Side-chain substitutions in a minibinder against a bacterial peptidase

The target is a bacterial peptidase: MTQTLAGFNRHGIIMASDSRATRFNARGEKEYFSVEKLFPLGRYAGIVSGGSGVSIPLTHGLRQEVVQRRLLAVEDILEYAEPFLSARYADYLAVHGPEKEEELRRLNFIIAGYSLEDPDHQYQIYLVESENNALPFKITPVKPLLVMPRNLSMEMRFHKALIAGAGLDELACLCRDFLEKVSGLQEGIGPPFYFATITRAGYRSLGPVSVSRT

The starting binder has 66 residues: MPLELNNYLIATFFRFLAESGVLNALRQFKEVLKAVFREGKMSKKDYDEVLQVTEEMIAEEEALLQ

Co-folded model of the target and the binder:
Amino acid sequence: MTQTLAGFNRHGIIMASDSRATRFNARGEKEYFSVEKLFPLGRYAGIVSGGSGVSIPLTHGLRQEVVQRRLLAVEDILEYAEPFLSARYADYLAVHGPEKEEELRRLNFIIAGYSLEDPDHQYQIYLVESENNALPFKITPVKPLLVMPRNLSMEMRFHKALIAGAGLDELACLCRDFLEKVSGLQEGIGPPFYFATITRAGYRSLGPVSVSRT
Amino acid sequence: MPLELNNYLIATFFRFLAESGVLNALRQFKEVLKAVFREGKMSKKDYDEVLQVTEEMIAEEEALLQ
Repeated sequence: MTQTLAGFNRHGIIMASDSRATRFNARGEKEYFSVEKLFPLGRYAGIVSGGSGVSIPLTHGLRQEVVQRRLLAVEDILEYAEPFLSARYADYLAVHGPEKEEELRRLNFIIAGYSLEDPDHQYQIYLVESENNALPFKITPVKPLLVMPRNLSMEMRFHKALIAGAGLDELACLCRDFLEKVSGLQEGIGPPFYFATITRAGYRSLGPVSVSRT
Repeated sequence: MPLELNNYLIATFFRFLAESGVLNALRQFKEVLKAVFREGKMSKKDYDEVLQVTEEMIAEEEALLQ
């Protein structure tokens, strides 16, 4: 299971994710391990994935294509991303067959970025998702935030902070507090937590951030 | 929480924010939560969790007005 957040205001985009992944050992028991899920997607965008583990190699393939094709604006990235991800997931399913477990039949990506092309909508967030192995991926533009899985309480606090003009550091702390809370309630969600910002200066990974709890 | 209920509640909160200040929007939203729960459309667990956050946010706004 994965917990992800993305949101924007006039200061830029904040993106956040947990890192826990689940595998089954030789005895059929769950084991947890860490995997990074949040990555740059060219200079001015980011991507975070969730659901089936195939999302990770799909993400890396897309990242390579975005760099090779010199895609910068989030709209151009998204236009390329949907057919690319859909074709690669179709190839995966043709080789491995449909996943039987419901949780493994779900796959999503959050793509967020700076629009170099639209001064009225400079920061954009898109949910790219498949349920029940469905193709093509469904694309949903999202404003001003996404919390996946949904959590109304966090969405209310996140939205209030965004409207109040909170800076990206404050938004990162809010996301961290939520991720810490959820990791205490859900075994499939856990540290380390990863954060990134996207501004006119581009994608920036936030390093280990000392969050004040006072 | 069912997706449809979550979408309804967050859209309602956003609408109240657009129509009024933060504190008034939160107070109106609290009344919507009570009505939804009274109608049996919301589990007690979800209601208690969202109500607690709503009340915390109200208290924070009230402190700012002091």

All structures and effects on binding described here are computed predictions, not measurements.

1. We begin with V53T, in the binder's third helix, where Val53 rests against the target's Ser153 and Arg157. The substitution is predicted to strengthen binding greatly, and this candidate becomes the running best. Thr53 still touches Ser153 and now hydrogen-bonds to it, while the binder's Phe14 picks up the target's Pro144 and Ile163. Threonine is about the size of valine, so the likely gain is a hydroxyl that pairs with the serine without crowding it.

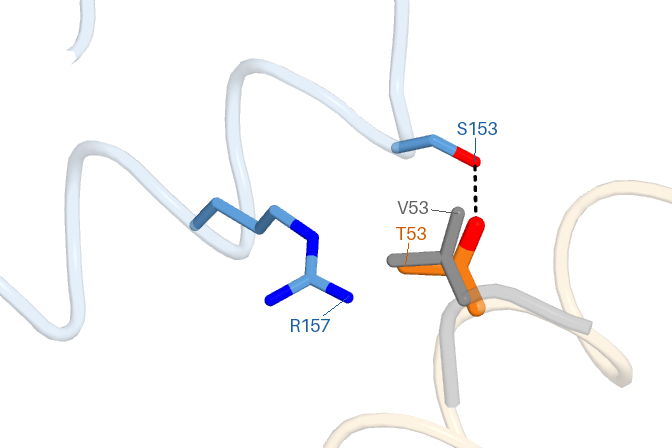
V53T beside the target's Ser153 and Arg157, with the old side chain in gray, the new one in orange and target residues in blue. Only one of the repeated predictions is pictured each time, with dashes for its possible hydrogen bonds; the text follows the consensus of the predictions, so the two can differ.

2. With Thr53 carried forward, we turn to L3D in the first helix, where Leu3 lies against the target's loop residue Arg150. Predicted binding stays about the same, and the running best keeps its leucine. You might expect an aspartate to pair with that arginine, but Asp3 only grazes it. The leucine's contact apparently contributes little.

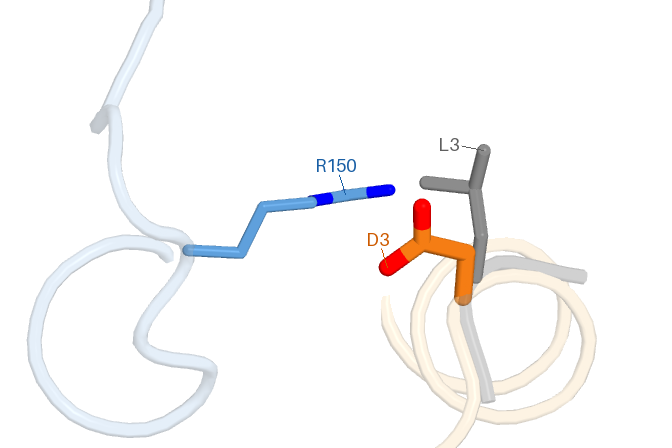
L3D, shown with the target's Arg150.

3. M57E puts an acid in the third helix, where Met57 lies across Met156, Arg157 and Lys160 of a target helix. This is predicted to weaken binding sharply, so Met57 stays. Glu57 forms salt bridges with Arg157 and Lys160 but loses touch with Met156. Those charge pairs probably cannot repay the loss of nonpolar packing and the cost of partly burying a carboxylate.

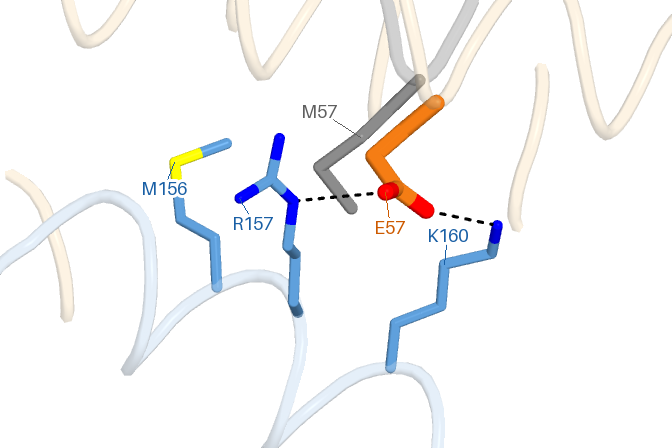
M57E, shown with the target's Met156, Arg157 and Lys160.

4. One turn along the binder helix, Glu61 both leans on the target's Lys160 and forms a salt bridge with it. The candidate is E61Y. Predicted binding is much weaker, and the substitution is dropped. Tyr61 still lies against the lysine, but the salt bridge is gone, and the binder's first helix rearranges its contacts around the target's Arg150. Losing the negative charge is the simplest explanation, though the ring's bulk may contribute.

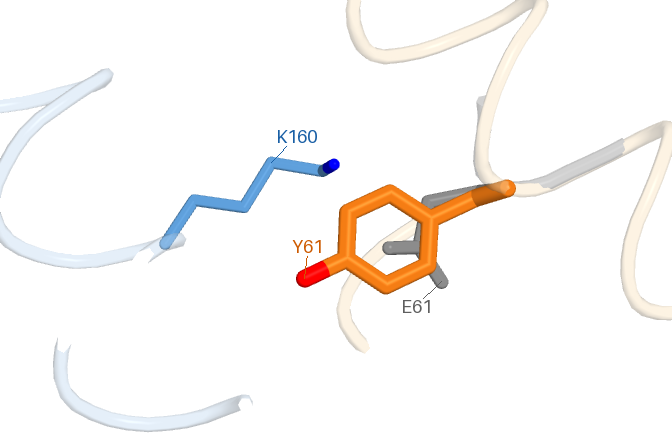
E61Y near the target's Lys160, with the old binder laid onto the new pose.

5. E61F replaces the same glutamate, the partner of the target's Lys160, with phenylalanine. It too is predicted to weaken binding greatly, and Glu61 remains. This candidate cannot be placed reliably on the target, so we have no new contacts to read. Together with the tyrosine, it suggests that an uncharged ring is a poor stand-in for the acid here.

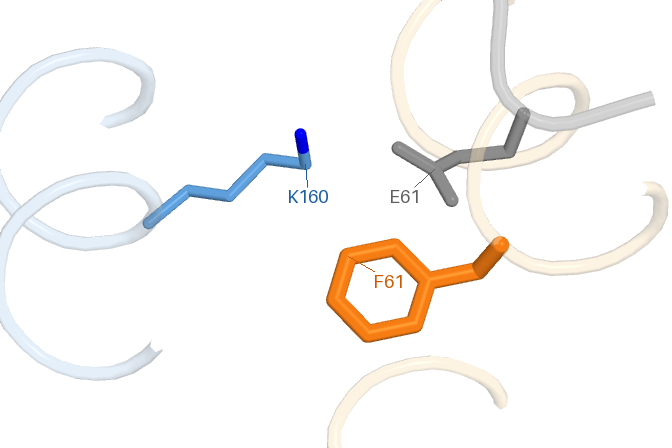
E61F, shown with the target's Lys160.

6. Back in the first helix, F13D changes a phenylalanine that sits against the target's Met156 and His159. The prediction is a large loss of binding, so we keep Phe13. No dependable bound structure emerges for this candidate. We can infer that a short, charged side chain cannot cover the methionine and histidine as a broad, nonpolar ring does.

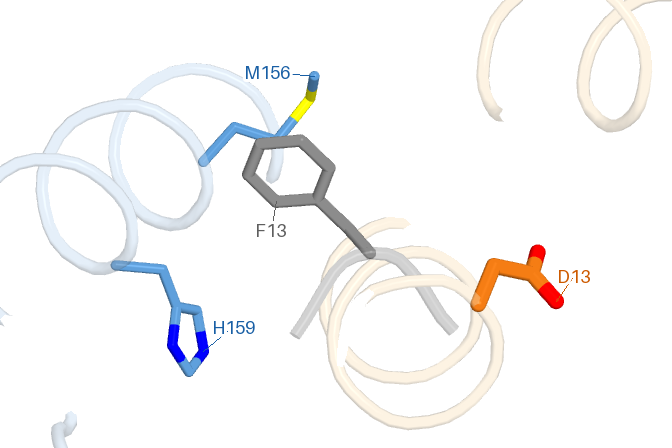
F13D near the target's Met156 and His159, with the variant laid onto the earlier design's pose.

7. A turn further on, the binder's Leu17 touches the target's His159, Lys160 and Ile163, and L17F enlarges it. Binding is predicted to be essentially unchanged, and the running best stands. Phe17 reaches His159 and Lys160, but neither it nor the binder's Phe14 now touches Ile163. There seems to be room for a ring here, but no reward for one.

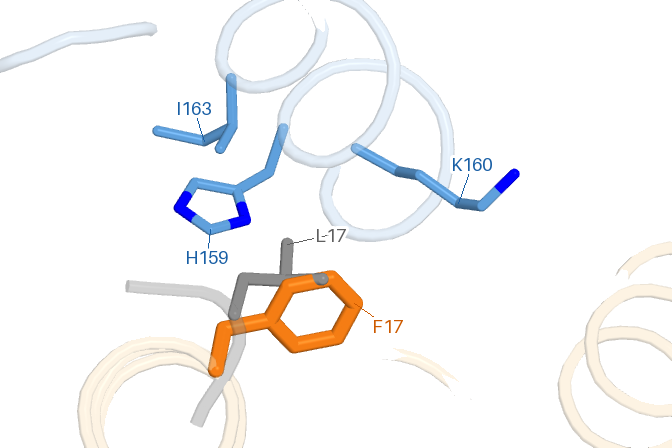
L17F among the target's His159, Lys160 and Ile163.

8. Asn7, also in the binder's first helix, hydrogen-bonds to the target's Arg150. N7D turns its amide into an acid. This makes no clear difference to predicted binding, so Asn7 is retained. Asp7 does form a salt bridge with Arg150, while the binder's Phe14 loses the target's Pro144. Perhaps water competes for these charges well enough that the salt bridge is worth no more than the hydrogen bond.

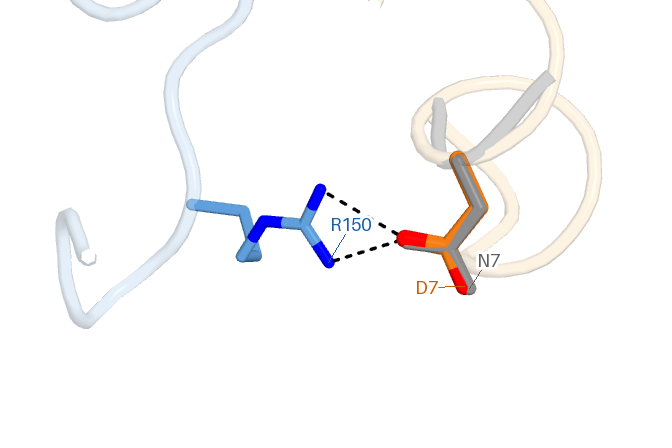
N7D beside the target's Arg150.

9. T53Y returns to the binder's Thr53, which nestles against the target's Ser153 and hydrogen-bonds to it. Tyrosine is predicted to weaken binding severely, and threonine stays. The bound arrangement is too uncertain to give us contacts. Both side chains carry a hydroxyl, but tyrosine holds it at the far end of a large ring, so the position probably needs a small residue with its polar group near the backbone.

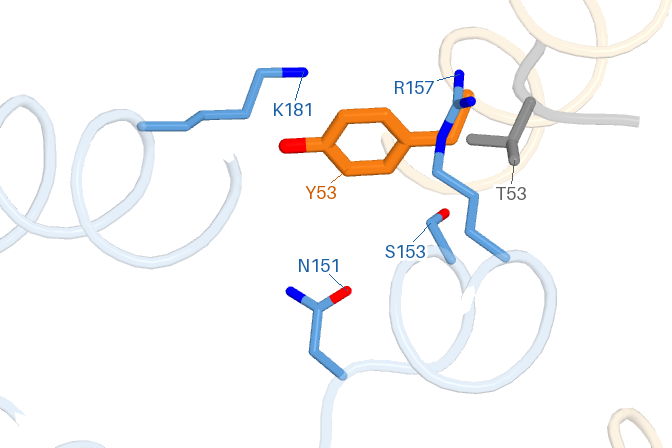
T53Y, shown with the target's Asn151, Ser153, Arg157 and Lys181.

10. Next is E56M, in the third helix, where Glu56 makes a salt bridge with the target's Arg157. Predicted binding weakens, and the candidate is set aside. Met56 hardly reaches the arginine. The binder's Phe13 also loses the target's His159, and its Phe14 loses the target's Pro144 and Ile163. The cost could come from removing the charge or from putting a nonpolar group in a polar spot; this candidate alone cannot separate the two.

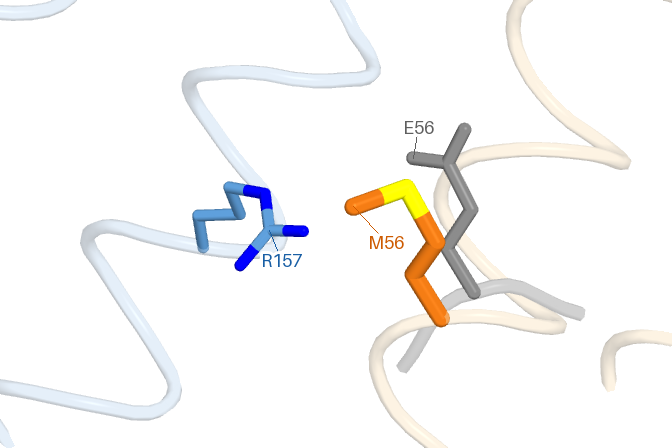
E56M beside the target's Arg157.

11. L17Q brings a polar side chain to where the binder's Leu17 meets the target's His159, Lys160 and Ile163. The candidate comes out level with the running best in predicted binding and is not carried forward. Gln17 hydrogen-bonds to His159 and lies against both it and Ile163. Meanwhile the binder's Ile10 and Phe13 lose that histidine, and its Phe14 loses Ile163, so the new bond may simply offset lost packing.

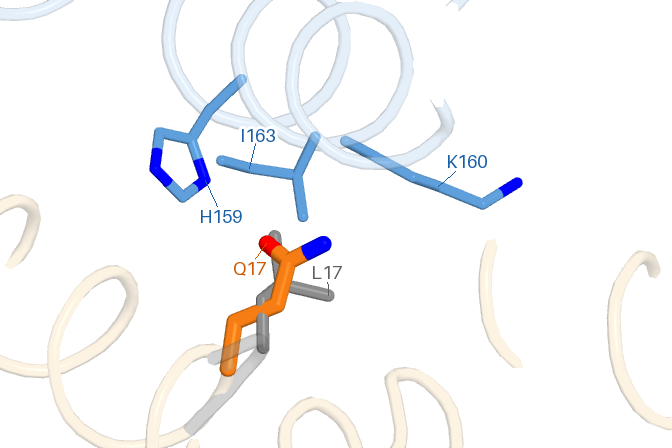
L17Q among the target's His159, Lys160 and Ile163.

12. In the running best, Asn6 of the first helix rests on the target's Arg150 and hydrogen-bonds to the target's Glu155. N6R makes it long and positively charged. Binding is predicted to weaken greatly, so Asn6 stays. Arg6 gains a salt bridge with Glu155, but it also brings its charge close to Arg150, and the binder's Asn7 loses its hydrogen bond to that residue. Repulsion between the arginines likely outweighs the new pairing.

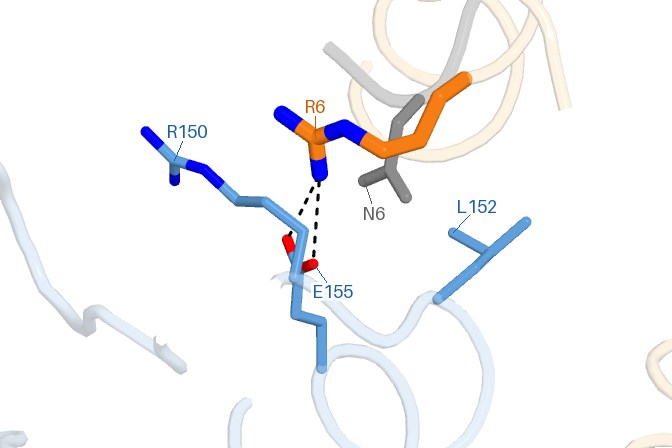
N6R, shown with the target's Arg150, Leu152 and Glu155.

13. E61D shortens the binder's Glu61, which lies along the target's Lys160 and pairs with its charge. Predicted binding holds steady, and the running best keeps glutamate. Asp61 gives up the packing against the lysine but preserves the salt bridge. Recall that tyrosine does the reverse, at a large predicted cost. The comparison points to negative charge as what matters at this position.

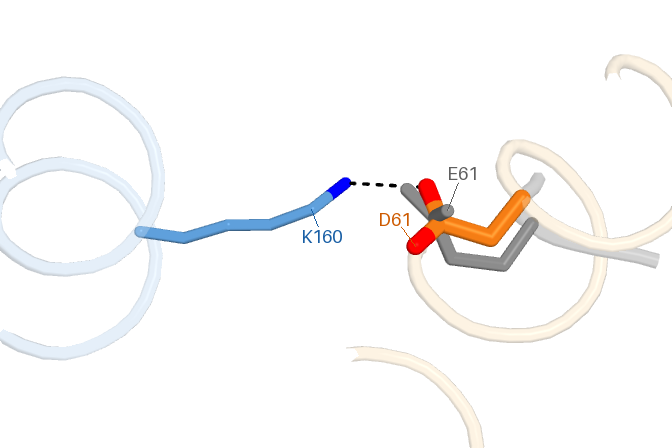
E61D beside the target's Lys160.

14. E56Q swaps the binder's Glu56, the salt-bridge partner of the target's Arg157, for a neutral amide of similar shape. We see no real change in predicted binding, and Glu56 remains. Gln56 makes only glancing contact with the arginine, just as methionine does. So the salt bridge itself looks dispensable, and methionine's penalty more plausibly reflects its nonpolar character.

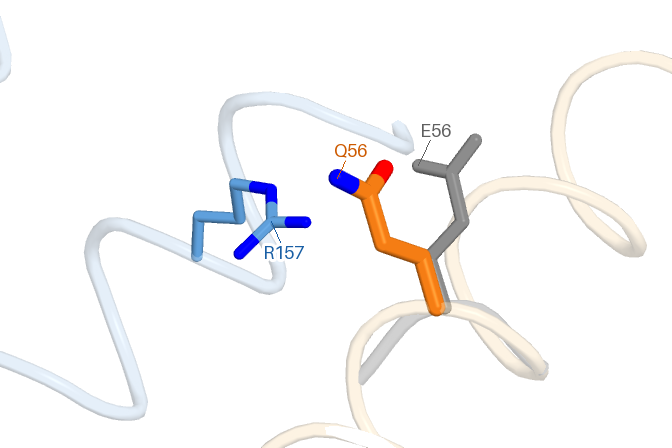
E56Q beside the target's Arg157.

15. Now consider I10F, in the middle of the first helix, where Ile10 contacts the target's Leu152, Glu155, Met156 and His159. The substitution is predicted to strengthen binding, and it joins Thr53 in the running best. Phe10 keeps Leu152, Glu155 and His159, gives up Met156, and reaches Leu145 on a target strand. The binder's Phe14 loses the target's Ile163. The larger ring probably helps by extending the nonpolar contact to a leucine that isoleucine does not reach.

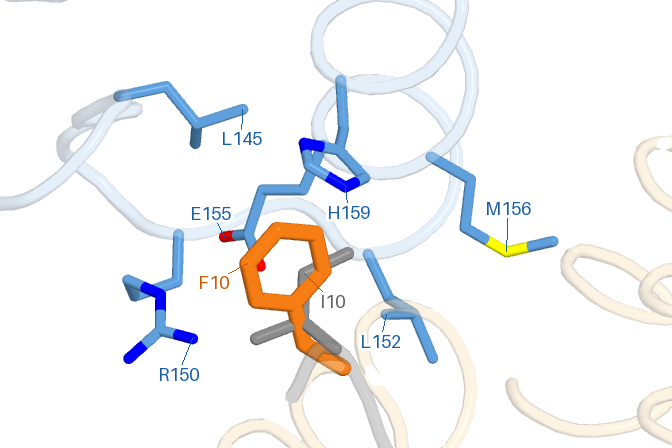
I10F, shown with the target's Leu145, Arg150, Leu152, Glu155, Met156 and His159.

16. With Phe10 in place, the binder's Leu17 touches the target's His159 and Ile163, and L17P replaces it with proline. A steep fall in binding is predicted, so leucine stays. Pro17 makes no lasting contact with the target. Proline also lacks the backbone amide hydrogen that a helix uses, so it may distort the first helix as well as vacating this patch.

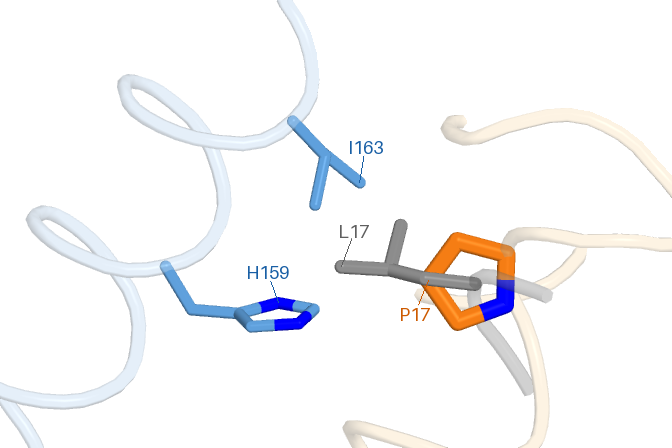
L17P near the target's His159 and Ile163.

17. L17I exchanges that same leucine, against the target's His159 and Ile163, for its isomer. Predicted binding is much as before, and the running best is unchanged. Ile17 keeps Ile163 but not His159, while the binder's Glu60 gains a salt bridge with the target's Lys160. Position 17 appears to accept quite different side chains, provided they suit a helix and still reach the target.

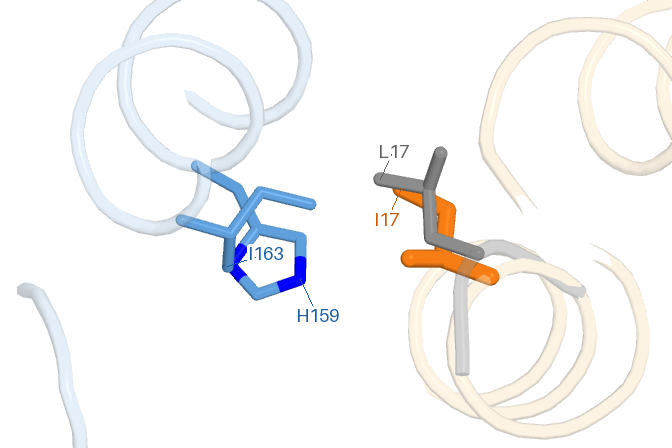
L17I near the target's His159 and Ile163.

The best design overall is candidate 15, which carries V53T and I10F and is predicted to bind far more strongly than the starting binder: MPLELNNYLFATFFRFLAESGVLNALRQFKEVLKAVFREGKMSKKDYDEVLQTTEEMIAEEEALLQ

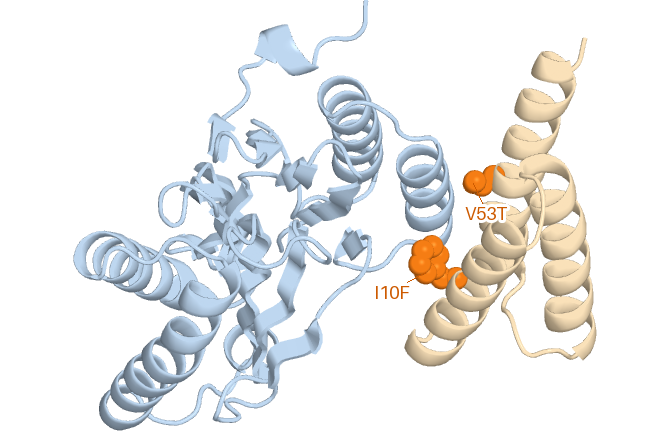
The whole final complex, with the target in pale blue, the binder in pale orange and the side chains that differ from the start, Thr53 and Phe10, as orange spheres.

So what does this target want from a binder? The predictions favor a nonpolar core over the target's Leu152, Met156 and His159. On the binder, that means an aromatic ring at position 10, which also reaches the target's Leu145, together with phenylalanine at 13 and methionine at 57. Around that core they favor a small hydroxyl-bearing residue at binder position 53, facing the target's Ser153, and an acid of either length at 61, facing the target's Lys160.

Other binder positions allow more freedom. Position 56 seems to prefer a polar side chain but needs no charge, positions 3 and 7 accept aspartate, and position 17 takes leucine, isoleucine, phenylalanine or glutamine about equally.

The predictions argue against acids at binder positions 13 and 57, aromatic rings at 53 and 61, methionine at 56, proline at 17, and a positive charge at 6, next to the target's Arg150. A new salt bridge is not enough by itself: those made at positions 6, 7 and 57 bring no predicted gain, and where one comes with repulsion or lost core packing, predicted binding is far weaker.